The target is a P-II family nitrogen regulator from Leptolyngbyaceae.

Target sequence: MHAVNRMEIMSDAVELGKITAVLNQGDRVTYSILRNVSSHGVRGESVEDSFISSENIYIIAFCPPEQTKGLLEKIRPILNKFGGACFITDATEIKSMRCVGSLS

Starting binder sequence: DNDLEIEDISAHLARGIDENGNERKAVIATVELSVNGEEKALIFWAFLAPGETATFPVTLDGVTFTVEVSKDEDDNEASVTVTQ

In silico complex, binder last:
Amino acid sequence: MHAVNRMEIMSDAVELGKITAVLNQGDRVTYSILRNVSSHGVRGESVEDSFISSENIYIIAFCPPEQTKGLLEKIRPILNKFGGACFITDATEIKSMRCVGSLS
Amino acid sequence: DNDLEIEDISAHLARGIDENGNERKAVIATVELSVNGEEKALIFWAFLAPGETATFPVTLDGVTFTVEVSKDEDDNEASVTVTQ
């Protein structure tokens, strides 16, 4: 089992190519993209009335923890342009074990 | 006479990065629902201190509902509720 970071990235769909270009530069970084998702968040004092009408993308990436800061520093300016967000959760990667007769 | 069905809800704790690159604690909630038979996926997030709640009034296709995202007092659990 190996420690990894789970990155959740919410962005305007227009930035998809820039975000994936950054993720592709990482070592042992995997990600999945979900389209047709709406996101809304509170950065400050209070929640404004919200009408969810814009198309966003939601990317879930897993990366070695030592790469997280470097990836985030490249992604953050992309998200700042159109008001996206990025979140980190600690996770454990479970790799398949070789199944031989001794595990029966 | 609009129809709202909740298909799935979940929430979890996370660390967020603000506009200045500073780490802050957050709650992320995922809400899957149907509005007048059309499925939608919504994500709500807030930077929350222990015991805090964020409330999101939402109107979709003429249907109004409220999403409430919370963090417990011990900074251990996130929760989400949807009400009309």

All structures and binding effects here are computational predictions, with no experimental measurement behind them.

The first candidate is I17V+W45D. Binder Ile17 rests on target Leu72, while binder Trp45 pairs its backbone with target His40 and Val42 and covers a patch including Met10, Ala85 and Phe87. The modelled interaction is about unchanged, so the starting design remains the reference. Val17 only grazes target Arg76. Asp45 gives up most of the packing but forms a salt bridge with target Arg43, which may compensate.

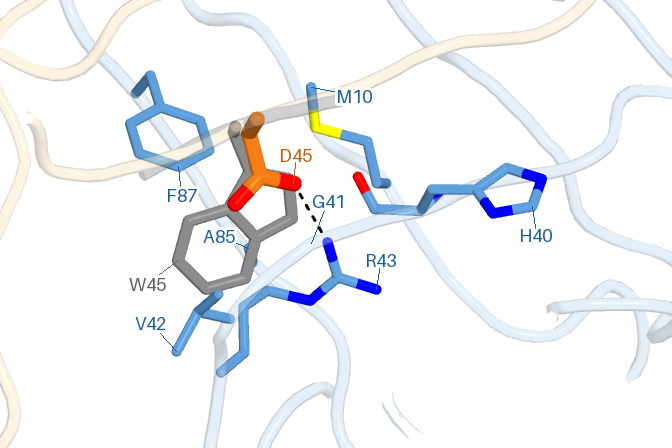
W45D near target Met10, Arg43 and Phe87, with the old side chain gray, the new one orange and target residues blue. Only one of the repeated predictions is pictured each time, with dashes for its possible hydrogen bonds; the text goes by what most predictions agree on, which may be fewer bonds.

Next comes E19D+I43V+F56Y. On the target, Glu19 makes a backbone hydrogen bond to Arg76, Ile43 contacts Met10, Val37, Ser39 and Tyr58, and Phe56 lies over His40 through Val42. The candidate ranks level with the reference and is not kept. Asp19 switches to a salt bridge with target Arg43, Val43 loses Ser39, and Tyr56 loses Gly41. Small gains and losses may cancel.

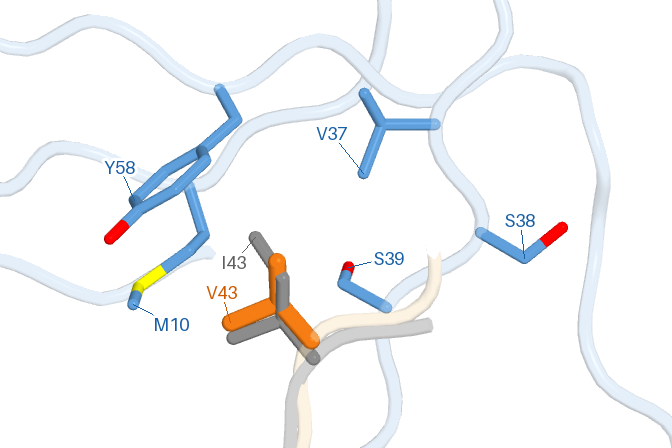
I43V with target Met10, Val37, Ser39 and Tyr58.

W45Y+T59Y changes the broadly packed binder tryptophan and a threonine that just brushes target Ser50 and Phe51. The ranking holds steady, and the reference stands. Tyr45 preserves the backbone pairing and still covers target Met10, Ala85 and Phe87, suggesting that another aromatic ring can serve here. Tyr59 stays marginal.

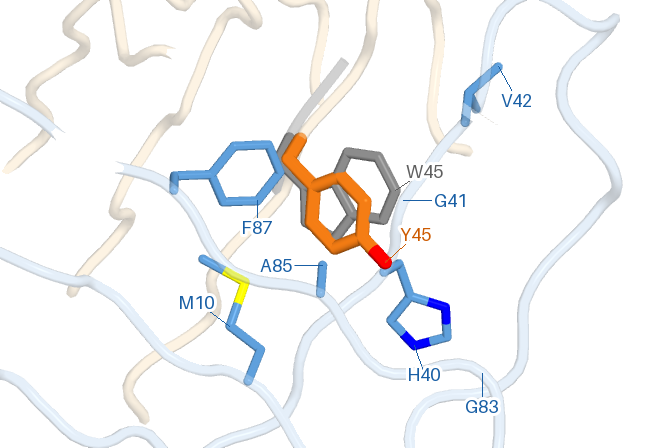
W45Y with target Met10, His40, Ala85 and Phe87.

H12Q replaces a binder histidine that hydrogen-bonds to target Arg6 and Glu8. The modelled interaction gets weaker, and the edit is dropped. No reliable pose emerges, so there are no new contacts to read. Glutamine can also hydrogen-bond, but perhaps lacks the ring geometry that suits this charged spot.

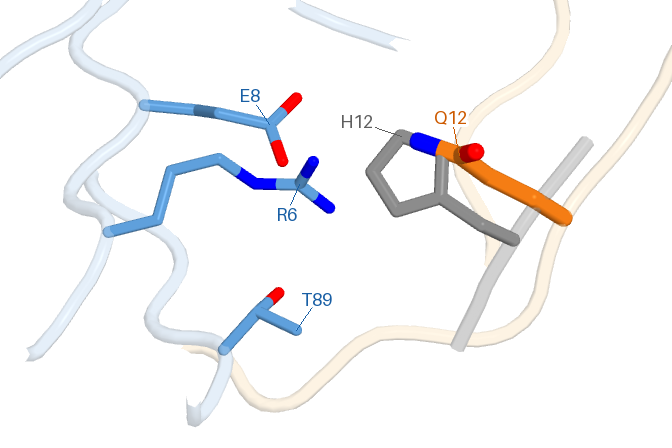
H12Q with target Arg6, Glu8 and Thr89.

In E19D+P57D, the binder glutamate bonded to target Arg76 is shortened, and a proline skimming target Val47 becomes acidic. This ranks about the same and is set aside. Asp19 lies against target Arg43, while Asp57 finds no lasting partner. One loop contact seems simply to replace another.

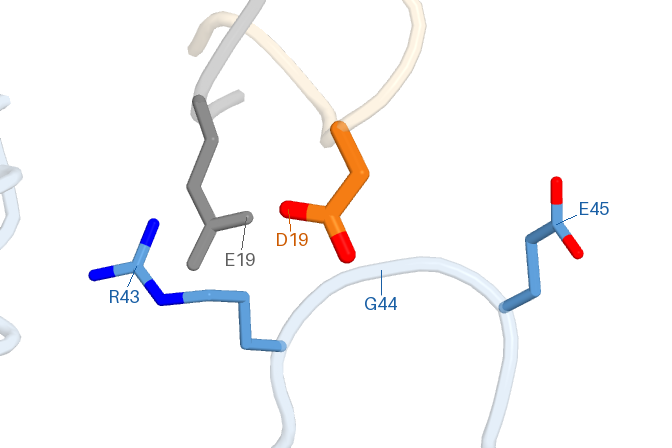
E19D near target Arg43, Gly44 and Glu45, with the old binder superimposed on the new pose.

I43V now appears alone, trimming the binder side chain that meets target Met10, Val37, Ser39 and Tyr58. Predicted binding hardly moves, so Ile43 stays. Valine loses only Ser39 and retains the backbone bonds to target Ser38 and His40. The extra carbon appears dispensable here.

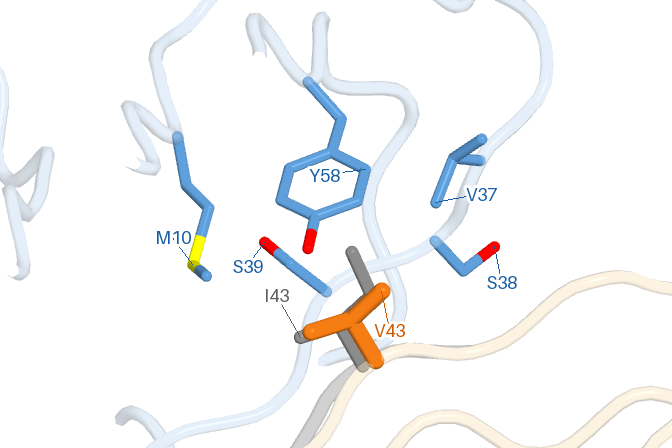
I43V with target Met10, Val37, Ser38, Ser39 and Tyr58.

L13S alters a binder leucine with only a glancing contact to target Thr89. The candidate ranks better and becomes the reference. Ser13 is just as peripheral, while binder His12 loses its bond to target Arg6 and Ile43 loses target Ser39. The contacts do not explain the gain.

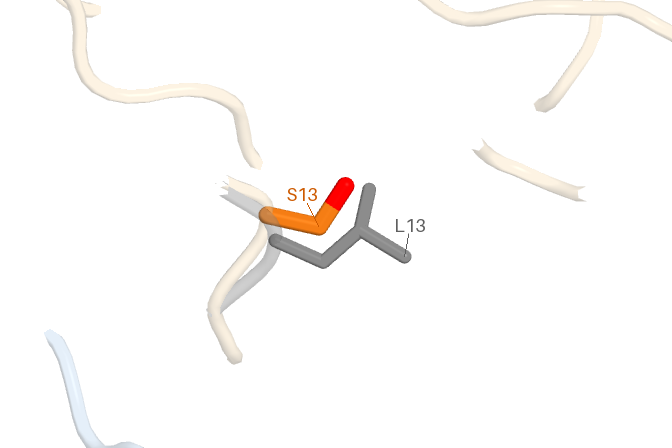
L13S, with no target residue near enough to draw.

E19D+I43V is tried on this background, where Glu19 makes backbone hydrogen bonds to target Arg76 and Asn80, and Ile43 sits on target Val37 and Tyr58. The result is a weaker modelled interaction, and neither edit is kept. Val43 holds the same partners, but Asp19 scarcely reaches Asn80, and binder Ile17 loses its packing on target Leu72 and its backbone bond to Cys86. Since I43V alone was neutral earlier, a disturbed loop is the likelier cause.

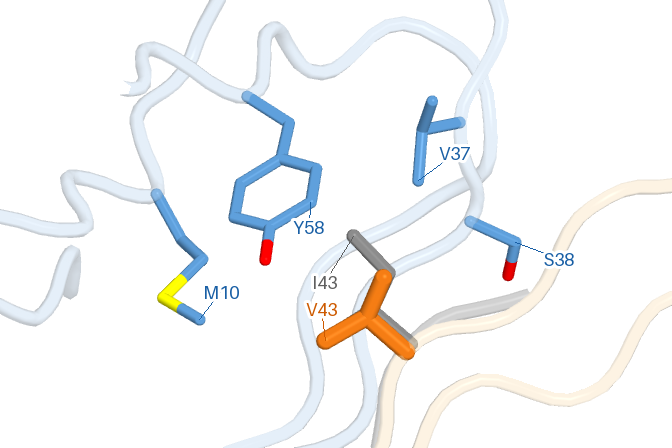
I43V with target Met10, Val37, Ser38 and Tyr58.

The next candidate is W45I+T55S. Binder Trp45 now hydrogen-bonds to target Ser39 as well as covering Gly41 through Arg43, Ala85 and Phe87, whereas Thr55 only brushes target Val47. It ranks far worse and is discarded. The pose is too uncertain to interpret. Losing the broad ring is a plausible cause, though the edits are not separated and Asp45 was tolerated in an earlier combination.

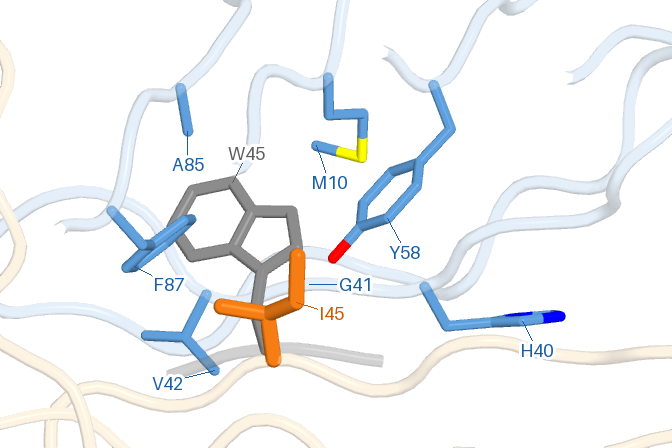
W45I with target Met10, His40, Val42, Ala85 and Phe87.

R24E+W45Y+F47H changes that tryptophan again, along with Arg24, which has no stable target partner, and Phe47, which leans on target Phe87. No clear change in predicted binding follows, and the reference is retained. Glu24 stays free and His47 makes only faint contacts. Tyr45 again covers target Met10, Ala85 and Phe87, probably preserving the core of the interface.

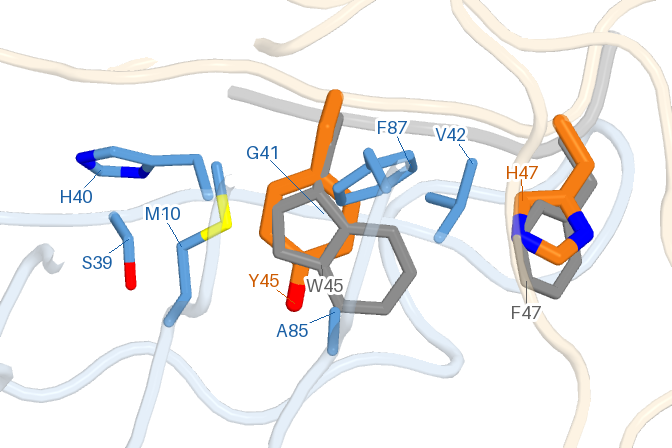
W45Y and F47H with target Met10, His40, Val42 and Phe87.

Consider L42Q+I43R+T55S. Binder Leu42 grazes target Ser38 and His40, Ile43 lies on target Val37 and Tyr58, and Thr55 is marginal. The modelled interaction becomes much weaker, so the edits are dropped. Gln42 gains a hydrogen bond to His40, Ser55 has no steady partner, and binder Arg43 keeps the isoleucine's contacts. Placing a charge against that largely nonpolar patch may be costly, but T55S occurs in both large declines and cannot be cleared.

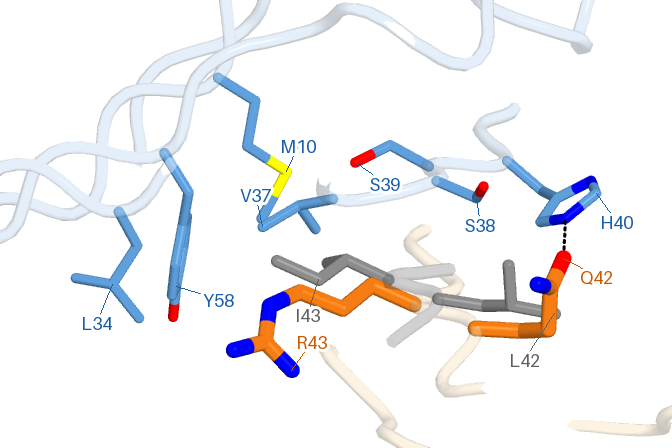
I43R and L42Q with target Met10, Val37, Ser38, His40 and Tyr58.

L42Y+A46L enlarges binder residues that lightly touch the target, Leu42 at Ser38 and His40 and Ala46 at Val42. The ranking is essentially the same, leaving the reference in place. Both new side chains settle against those partners, but binder Phe47 loses target Phe87, possibly offsetting the added packing.

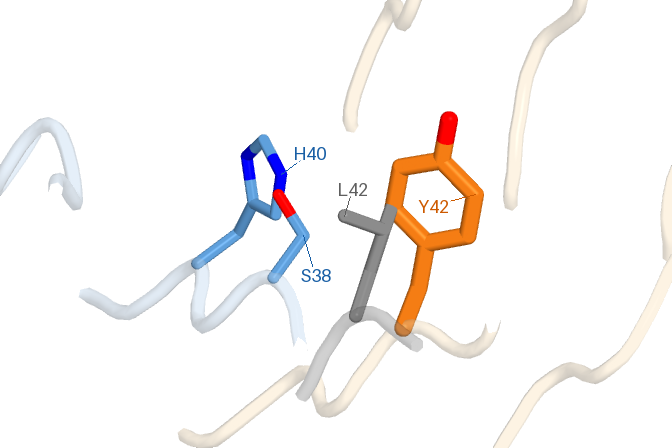
L42Y with target Ser38 and His40.

In R15L+I28T, the binder's Arg15 starts out paired with and packed against target Ile88, with a salt bridge to Asp90, while Ile28 contacts target Met10 and Phe87. This candidate ranks worse and is not adopted. Leu15 holds Ile88 but cannot form the salt bridge. Thr28 keeps its packing and adds a hydrogen bond to target Glu8. The missing charge pair could explain the decline, as could a polar group beside nonpolar residues.

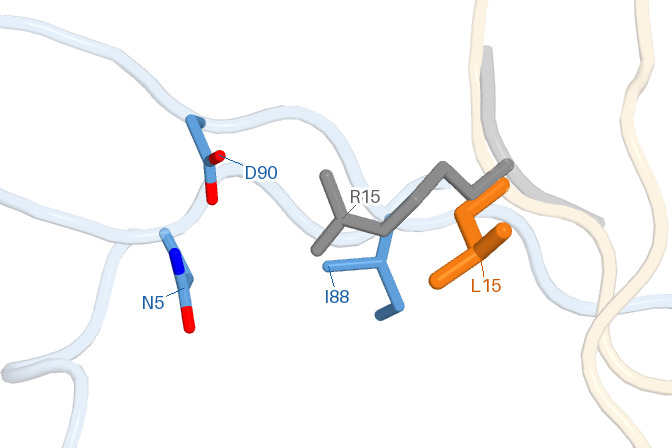
R15L with target Asn5, Ile88 and Asp90.

E19W puts a large ring in place of the binder glutamate whose backbone bonds reach target Arg76 and Asn80. Predicted binding weakens, so Glu19 stays. Trp19 retains those bonds and adds packing on target Arg43 and Asn80. More contact is not enough, perhaps because an acid better suits the nearby arginines, although the aspartate results suggest that length matters too.

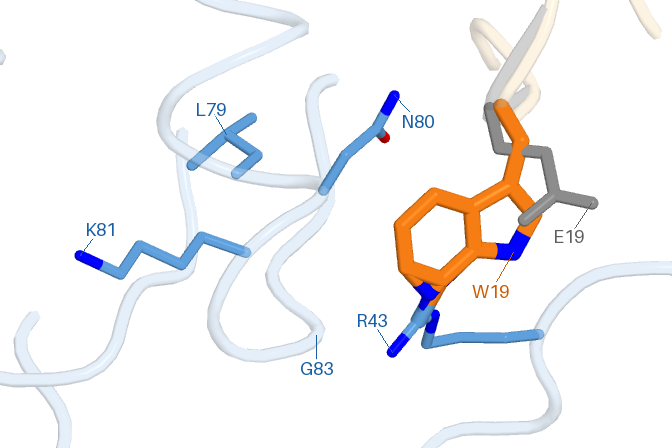
E19W with target Arg43, Leu79, Asn80 and Lys81.

T30L+I43V+V58I combines the trim at binder position 43, over target Val37 and Tyr58, with edits to Thr30 and Val58, neither in steady contact with the target. The modelled interaction gets stronger, and all three edits enter the reference. On the target, Leu30 reaches Tyr58, Ile58 reaches His40, and Val43 adds Met10. The larger nonpolar side chains probably extend the packed surface, though no edit can be credited individually.

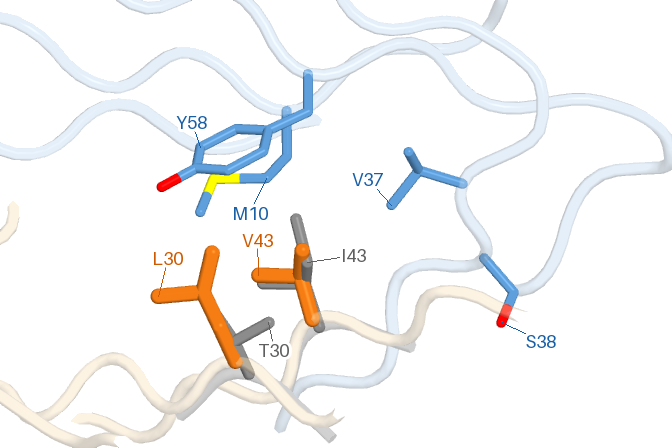
I43V and T30L with target Met10, Val37, Ser38 and Tyr58.

Next is I28V+L42Y. Binder Ile28 now touches target Glu8, Met10 and Phe87, and Leu42 still only skims target Ser38 and His40. The pair ranks better and is carried forward. Val28 keeps just Phe87, Tyr42 lies against Ser38 and His40, and binder Trp45 gains packing on His40. The sheet may seat more closely, but L42Y brought no gain alongside A46L, so the benefit may depend on the combination.

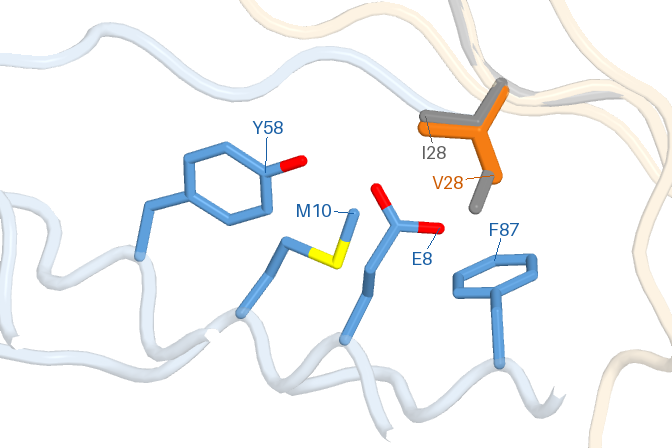
I28V with target Glu8, Met10, Tyr58 and Phe87.

With I17F+F56Q, the edits fall on binder Ile17, which contacts target Leu72 and Ile88 and pairs with the Cys86 backbone, and on Phe56, which covers target His40 through Val42. A weaker modelled interaction results, and the reference stays. Phe17 keeps the packing but loses the backbone bond. Gln56 hydrogen-bonds and packs to His40 alone, and binder Trp45 loses target Ser39 and His40 contacts. Either bulk at 17 or the missing ring at 56 could be responsible.

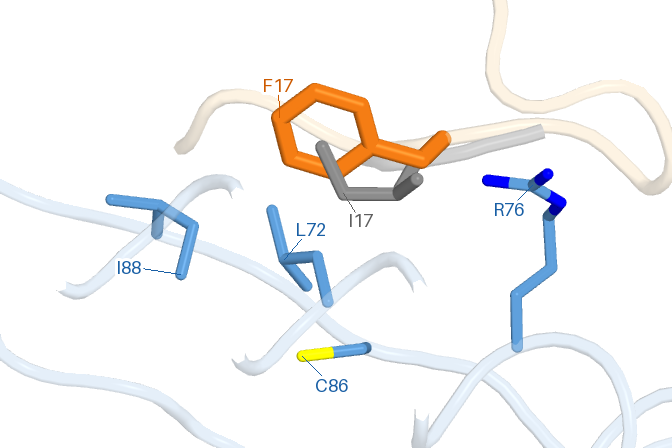
I17F with target Leu72, Arg76, Cys86 and Ile88.

W45F+F47L shrinks the binder's central tryptophan, hydrogen-bonded to target Ser39, and Phe47, which pairs with the target Val42 backbone and rests on Arg43 and Phe87. It ranks worse and is left behind. Phe45 still packs broadly but has no ring donor for Ser39, and Leu47 keeps only Arg43. Tyr45 was tolerated without the Ser39 bond, so the losses at position 47 may matter more.

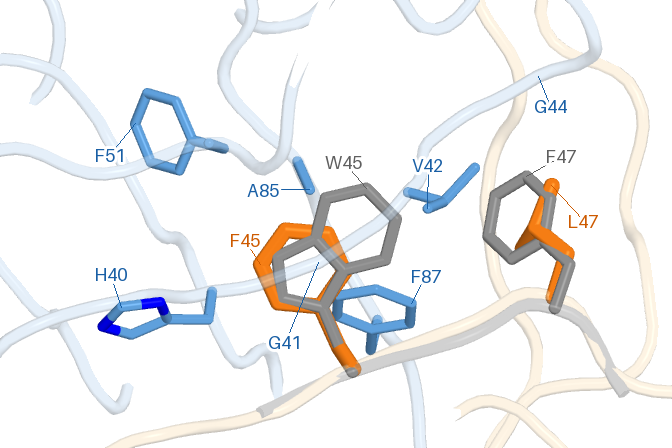
W45F and F47L with target His40, Val42, Ala85 and Phe87.

The best design overall carries L13S+I28V+T30L+L42Y+I43V+V58I. It ranks far better than the start, and its predicted interface is confident.

Final binder sequence: DNDLEIEDISAHSARGIDENGNERKAVVALVELSVNGEEKAYVFWAFLAPGETATFPITLDGVTFTVEVSKDEDDNEASVTVTQ

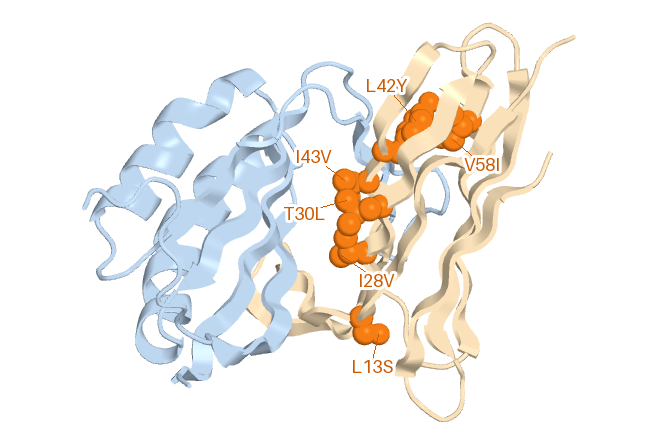
The final complex, with the target pale blue, the binder pale orange and the changed side chains as orange spheres.

The predictions favor a binder that pairs backbones with the target in two regions: binder positions 41 to 47 along target Ser38 through Val42, and positions 15 and 17 along target Ile88 and Cys86. Between them, the target surface around Met10, Ala85 and Phe87 suits a broad aromatic at binder position 45, tryptophan or possibly tyrosine, supported by Phe47 and the small Ala26 and Val28. Target Val37 and Tyr58 suit compact nonpolar packing from binder Val43, with Leu30 alongside. Target His40 is surrounded by binder Tyr42, Phe44, Phe56 and Ile58.

At the edges, the predictions favor binder His12 beside target Glu8, Arg15 beside Asp90, Ile17 on Leu72 and Glu19 near Arg76 and Asn80, plus serine at 13 for reasons the contacts leave open. They disfavor glutamine at 12 and tryptophan at 19. On the less certain evidence of combined edits, they also argue against a charge at 43, isoleucine at 45, extra bulk at 17, loss of the charge at 15, and nonaromatic replacements at 47 or 56.